# Designing a nanobody against a DUF2442 protein

The target is a DUF2442 domain-containing protein from Sphingobium. Its site combines a strand with exposed backbone, a hydrophobic patch and a neighbouring helical stretch.

Target sequence: MGELTQEQFEEAVRRGEHDLAIKPRARAVRYDRSSGRIMIDLVSGATFSFPATLAQGLERASADRLEKVEIAGAGFGLHWEELDADLTVEGLLAGRFGSLRYMAQRFGSDWDSEAAE

Starting nanobody (VHH): EVQLVESGGGVVQPGGSLRLSCAASGFTFRHSALYWYRQAAGIERELIASINIFGAILYVDSVKGRFTISRDNSENTMYLQMNSLRAEDTGLYYCTAIEFSRRGFELVPKGTYWGQGTLVTVSS

Here is the predicted structure of the unmutated complex.
Amino acid sequence: MGELTQEQFEEAVRRGEHDLAIKPRARAVRYDRSSGRIMIDLVSGATFSFPATLAQGLERASADRLEKVEIAGAGFGLHWEELDADLTVEGLLAGRFGSLRYMAQRFGSDWDSEAAE
Amino acid sequence: EVQLVESGGGVVQPGGSLRLSCAASGFTFRHSALYWYRQAAGIERELIASINIFGAILYVDSVKGRFTISRDNSENTMYLQMNSLRAEDTGLYYCTAIEFSRRGFELVPKGTYWGQGTLVTVSS
């Protein structure tokens, strides 16, 4: 009774991927000083978070400035006026923490340069 | 050979805690997004938490505030700390990994891997 078919496993993965691909909107956002993470409550009820140091424009910002975050674009974006930084909620969920150039510079070489650590 | 092996399941009272582990081998763990799913008897498997390759974390509403996902890339292991357990948390808990490869400036899925599940029973 507890054995799952391969088809049932694949459907569960597709549902998870679909939920992650749902176009999300933020209901609330804050910076958590103790964890160093941006915390996002989604309209769906889910909670998403990431380390502030990952994101273009936030990576060396002070906690006081990181705390001054606003929901923008009807919940589809986040804005830090004092840092002139903007991030899309959809992009963040897809693993995009900046422009294509930023991502390539920050994370592209990490895959190639791990032996240099 | 790719393996994901869940452990840490068991029987616990309501309000209790359990810590699940998912030990991985045979693929590049640090380049993988990781997921916990659960399945109660007679119900579809549901995603409950995920942590991507960059450390971004998602929880569904039913577990937020009670469960904590984490990963240890040096040990190729993902964890799920489950607190304040309830009867409705009873089920089989599965880990899943989506491994990525890099193509230029983008990450492209390379493979999806499945665990066999560990049973969690919350009963009074």

Numbering is sequential along each chain, not by an antibody scheme. At the start, the binder's CDR2 pairs with the target strand at T47 and S49 and covers target F48 and F97, while CDR1 and CDR3 meet the helical stretch around target W111. All structures and binding outcomes here are computer predictions, not measurements.

## Trial 1

What does I57R do in CDR2? The variant ranks lower, so the starting design stays. Binder I57 rests against target R37 and forms a backbone hydrogen bond with target S49. The variant cannot be placed reliably, but a positive charge beside target R37 may be repelled.

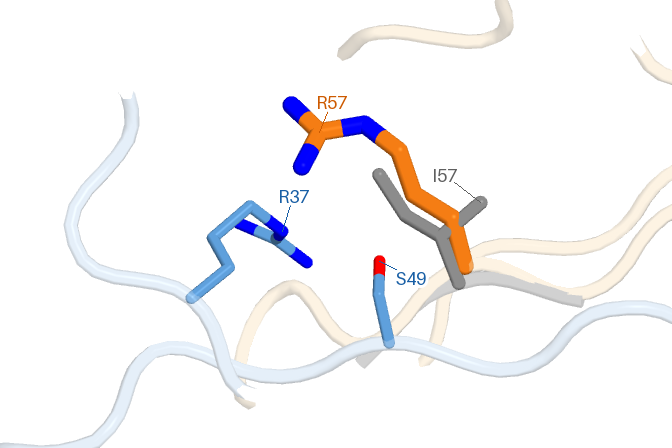
I57R is overlaid on the earlier pose near target R37 and S49, with the old side chain gray, the new one orange and target residues blue. Throughout, dashed lines are the polar contacts of just the one model drawn; the text goes by what most predictions agree on, which may be fewer bonds.

## Trial 2

How does H31I fare in CDR1? Predicted affinity falls, and the mutation is dropped. Binder H31 lies against target W111, whereas the isoleucine variant has no dependable pose. A branched aliphatic group may be a poor substitute for a flat, polar ring here.

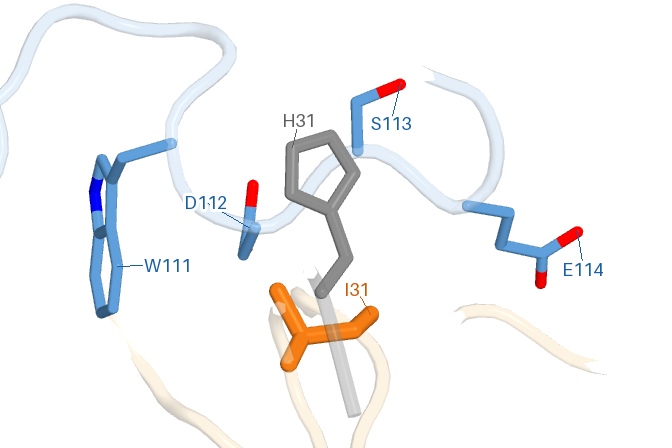
H31I is shown with target W111, D112, S113 and E114.

## Trial 3

What happens when CDR2 takes F54L and Y59L together? The modelled interaction gets weaker, and neither is kept. Binder F54 sits among target L54, F97, M103 and F107, while binder Y59 pairs its backbone with target T47. Leucine may fill the hydrophobic pocket less well than phenylalanine, but the new pose is uncertain and neither mutation can be blamed alone.

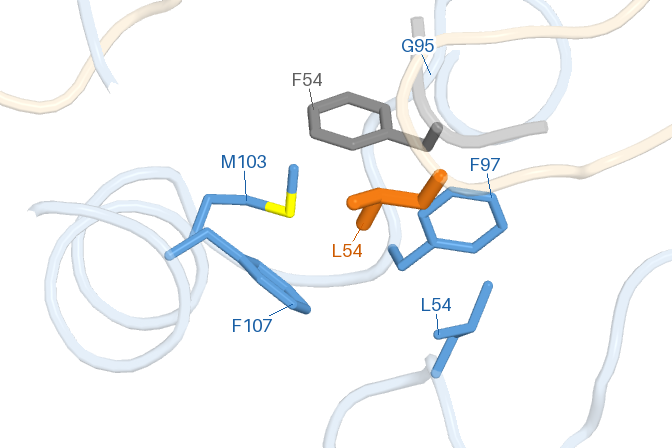
Binder F54L is shown with target L54, G95, F97, M103 and F107.

## Trial 4

Does the isomer swap L58I matter in CDR2? The modelled interface deteriorates, leaving the start as the best design so far. Binder L58 contacts the ring of target F48, and the variant's contacts cannot be trusted. Moving the branch closer to the backbone may spoil that fit.

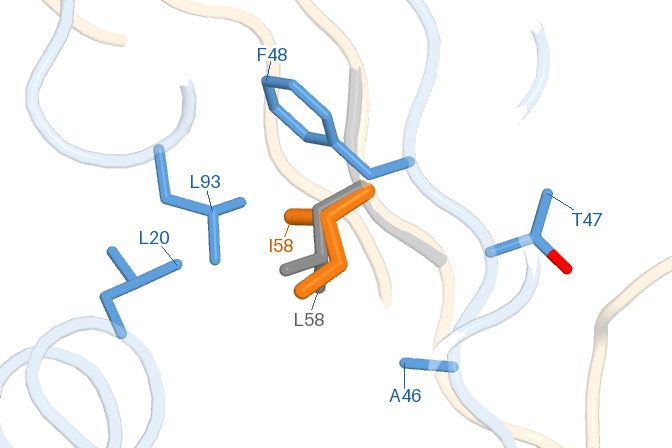
L58I is overlaid on the earlier pose beside target L20, A46, T47, F48 and L93.

## Trial 5

What follows from N52H in CDR2? Predicted affinity rises, and H52 is carried forward. Binder N52 only grazes target G95, and the histidine makes no consistent target contact in this model. The binder shifts, and its R30 loses a salt bridge with target E114. These contacts do not explain the gain.

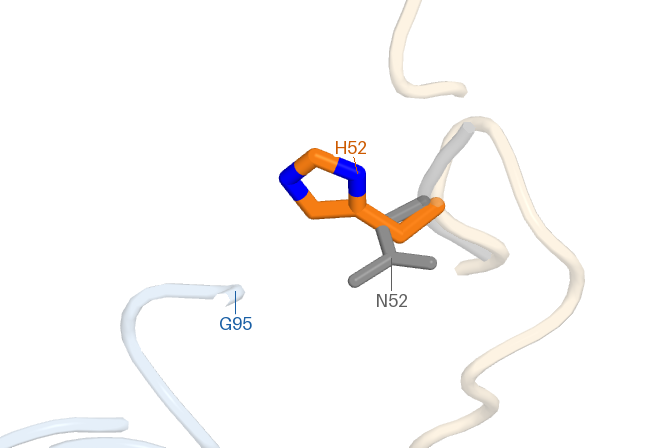
N52H is shown near target G95.

## Trial 6

How does the design respond to I57S? It ranks far lower, so isoleucine stays. No reliable pose emerges. Serine could still offer the backbone hydrogen bond to target S49, so the likelier cost is the nonpolar bulk that binder I57 lays against target R37.

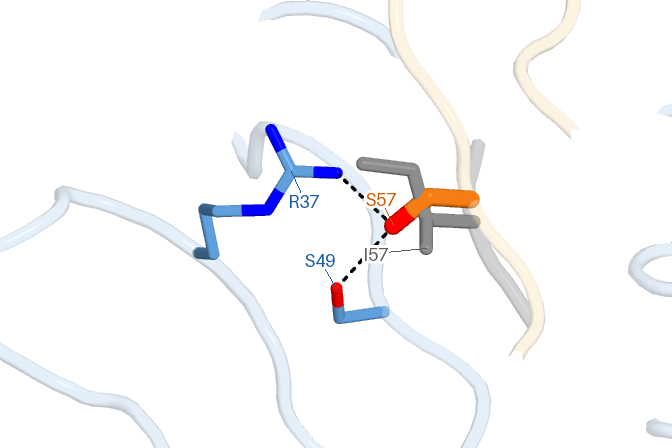
I57S is shown with target R37 and S49.

## Trial 7

What do F100Y and F105L do together in CDR3? The modelled interface improves, and both join the best design so far. Binder F100 only brushes target W111, whereas Y100 packs against it. Binder F105 touches target L100 and A104, and L105 keeps only the former. Closer aromatic packing may help, but the pose also moves and neither mutation is tested alone.

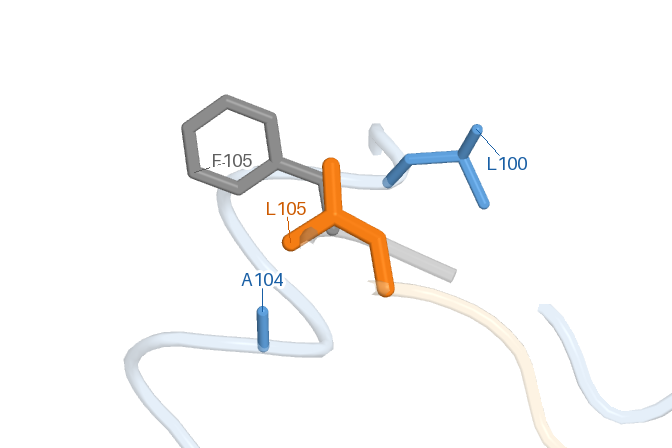
F105L is shown with target L100 and A104.

## Trial 8

What is the effect of A56V in CDR2? Predicted affinity falls sharply, and alanine is retained. The methyl group of binder A56 nestles against target F48 and F97. The valine variant finds no convincing placement, which suggests there is little room for branching between these rings.

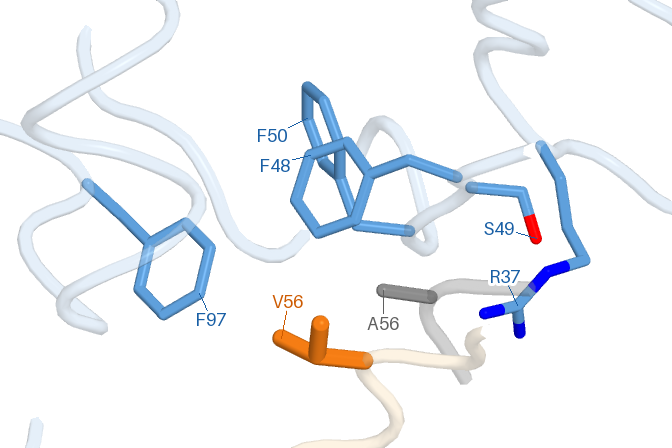
A56V is shown with target R37, F48, S49, F50 and F97.

## Trial 9

Where does G55V, one position earlier, leave the design? The modelled interaction gets much weaker, so glycine stays. Binder G55 hydrogen-bonds through its backbone to target R37, and the variant's pose is unresolved. Valine may crowd this spot or resist a backbone shape that glycine adopts easily.

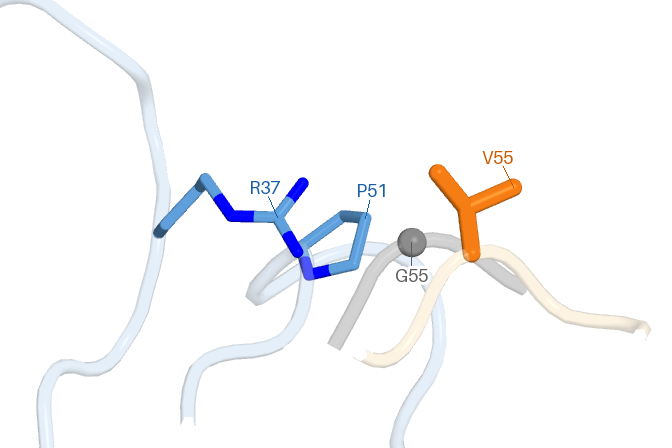
G55V is shown with target R37 and P51.

## Trial 10

What comes of adding a hydroxyl with F54Y? The variant ranks far higher and becomes the best design so far. Binder Y54 still packs against target L54, F97 and F107, loses contact with target M103, and gains hydrogen bonds to target D110 and W111. Tyrosine appears to suit a pocket with hydrophobic walls and polar partners at its edge.

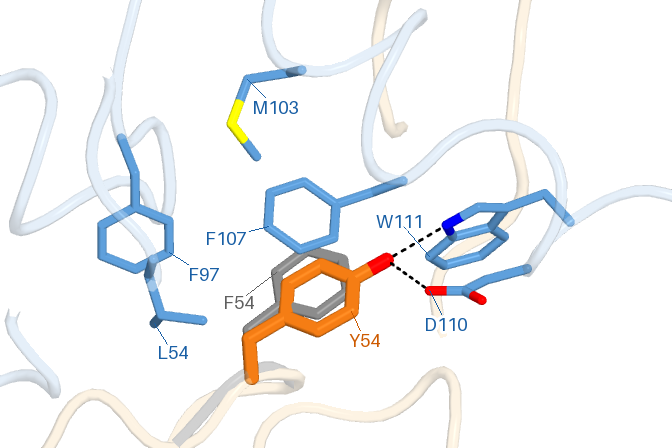
Binder F54Y is shown with target L54, F97, M103, F107, D110 and W111.

## Trial 11

How does R102L play out in CDR3? The modelled interface deteriorates badly, and arginine is kept. Binder R102 lies against target G108 and W111 and hydrogen-bonds to the G108 backbone. Leucine holds no lasting contact, and the binder moves. Arginine's reach and hydrogen-bond donors probably both matter here.

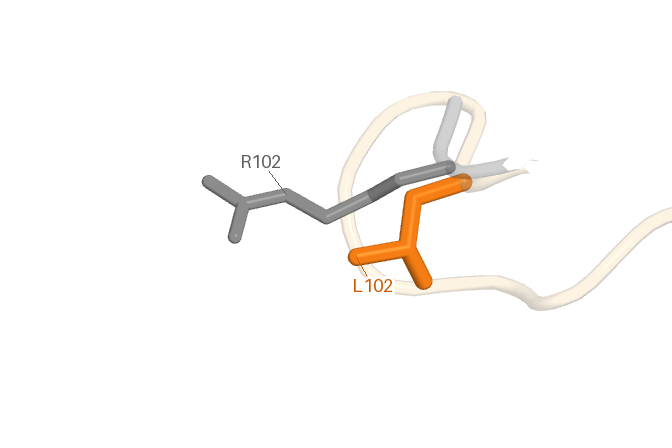
R102L is shown with the old binder overlaid on the new pose and no target residue close enough to draw.

## Trial 12

What if H31Y is combined with Y54F? The pair ranks far lower and is discarded. Binder Y31 still touches target W111 but lacks the hydrogen bond that H31 now makes to the backbone of target D110. Binder F54 loses the hydrogen bonds to target D110 and W111, along with the target F97 contact. Trial 10 suggests that this reversal contributes, but the pair cannot reveal the share of H31Y.

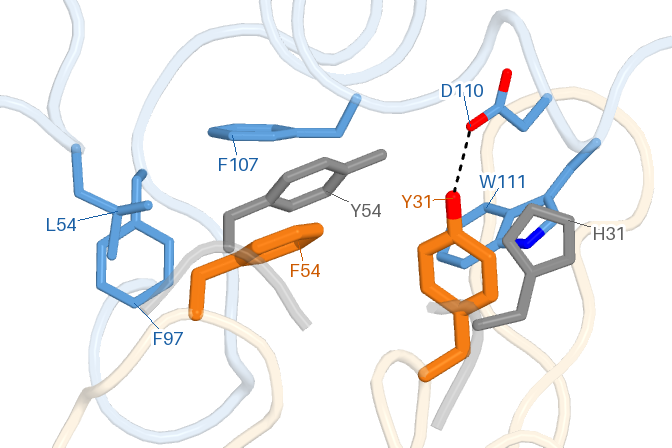
Binder Y54F and H31Y are shown with target L54, F97, F107, D110 and W111.

## Trial 13

What does H31Y do alone? Predicted affinity falls steeply, so H31 remains. In this model, binder Y31 keeps both the hydrogen bond to the target D110 backbone and the packing on target W111, and also touches target E114. The contacts do not account for the loss, though the larger ring may fit less comfortably.

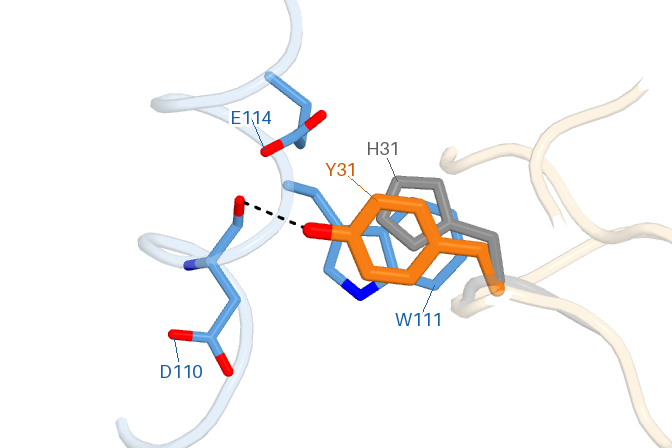
H31Y is shown near target D110, W111 and E114, with the old binder overlaid on the new pose.

## Trial 14

How does I57L compare with the best design so far? The modelled interaction gets stronger, and L57 is adopted. Like isoleucine, leucine rests against target R37 and pairs its backbone with target S49. Elsewhere, binder framework residue D61 gains a backbone hydrogen bond with target G45. The different branching may let the paired strands settle together over a longer stretch.

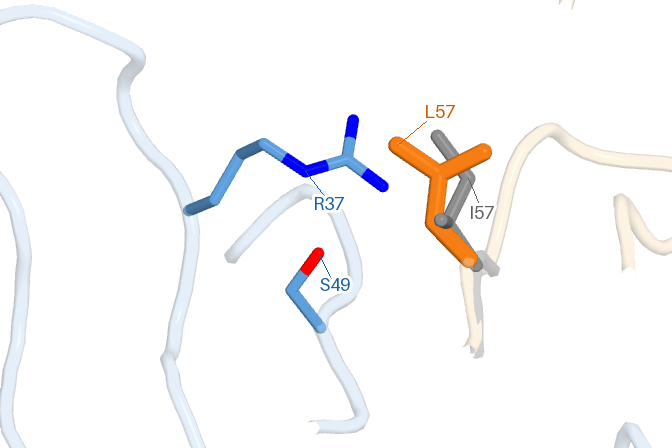
I57L is shown with target R37 and S49.

## Trial 15

What results from pairing H31L with R102L? The variant ranks far lower, and neither mutation is kept. Beforehand, binder H31 packs against target W111 and E114 and hydrogen-bonds to E114 and the D110 backbone. Binder R102 contacts target W111 and bonds to the target G108 backbone. Leucine side chains cannot supply those hydrogen bonds, and no trustworthy pose remains. R102L is costly alone in trial 11, so the part played by H31L is unknown.

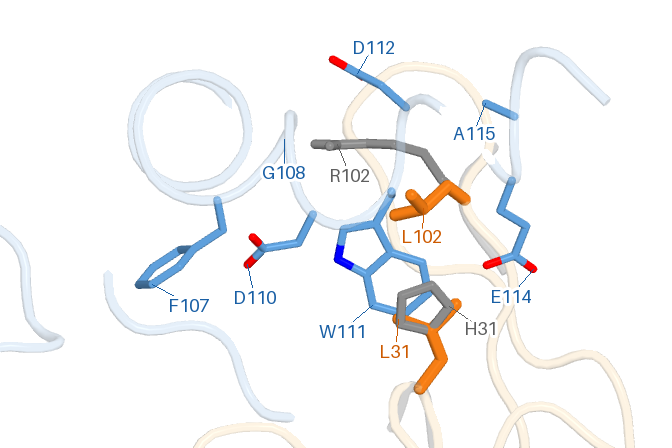
R102L and H31L are overlaid on the earlier pose near target F107, G108, D110, W111 and E114.

## The resulting design

The overall best comes from trial 14 and carries N52H, F54Y, I57L, F100Y and F105L. It ranks far higher than the start, and its interface is predicted with confidence.

Final sequence: EVQLVESGGGVVQPGGSLRLSCAASGFTFRHSALYWYRQAAGIERELIASIHIYGALLYVDSVKGRFTISRDNSENTMYLQMNSLRAEDTGLYYCTAIEYSRRGLELVPKGTYWGQGTLVTVSS

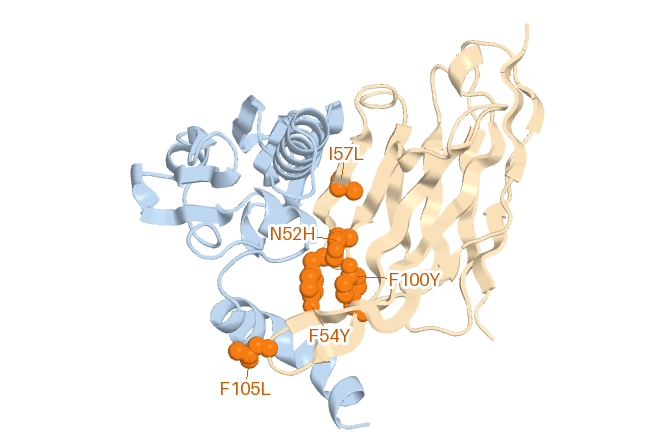
The final complex is shown with the target pale blue, the binder pale orange and side chains that differ from the start as orange spheres.

## What this target wants from a binder

Along the target strand, the predictions favor backbone pairing of binder L57, Y59 and D61 with target S49, T47 and G45. Position 57 does best with leucine, followed by isoleucine, and poorly with arginine or serine. Leucine also outranks isoleucine at binder 58. Binder G55 and A56 are best left small, and valine is strongly disfavored at either.

In the pocket beside target F107, the predictions favor tyrosine at binder 54, which combines aromatic packing with hydrogen bonds. Around target W111, they favor binder H31 and R102, polar residues that both pack and bond to the target backbone. Isoleucine or tyrosine at 31 and leucine at 102 are changes to avoid, since each lowers predicted affinity.

Binder H52 is favored for reasons that remain unclear, although it touches target G95 in the final model. Binder Y100 and L105 are supported only as a pair.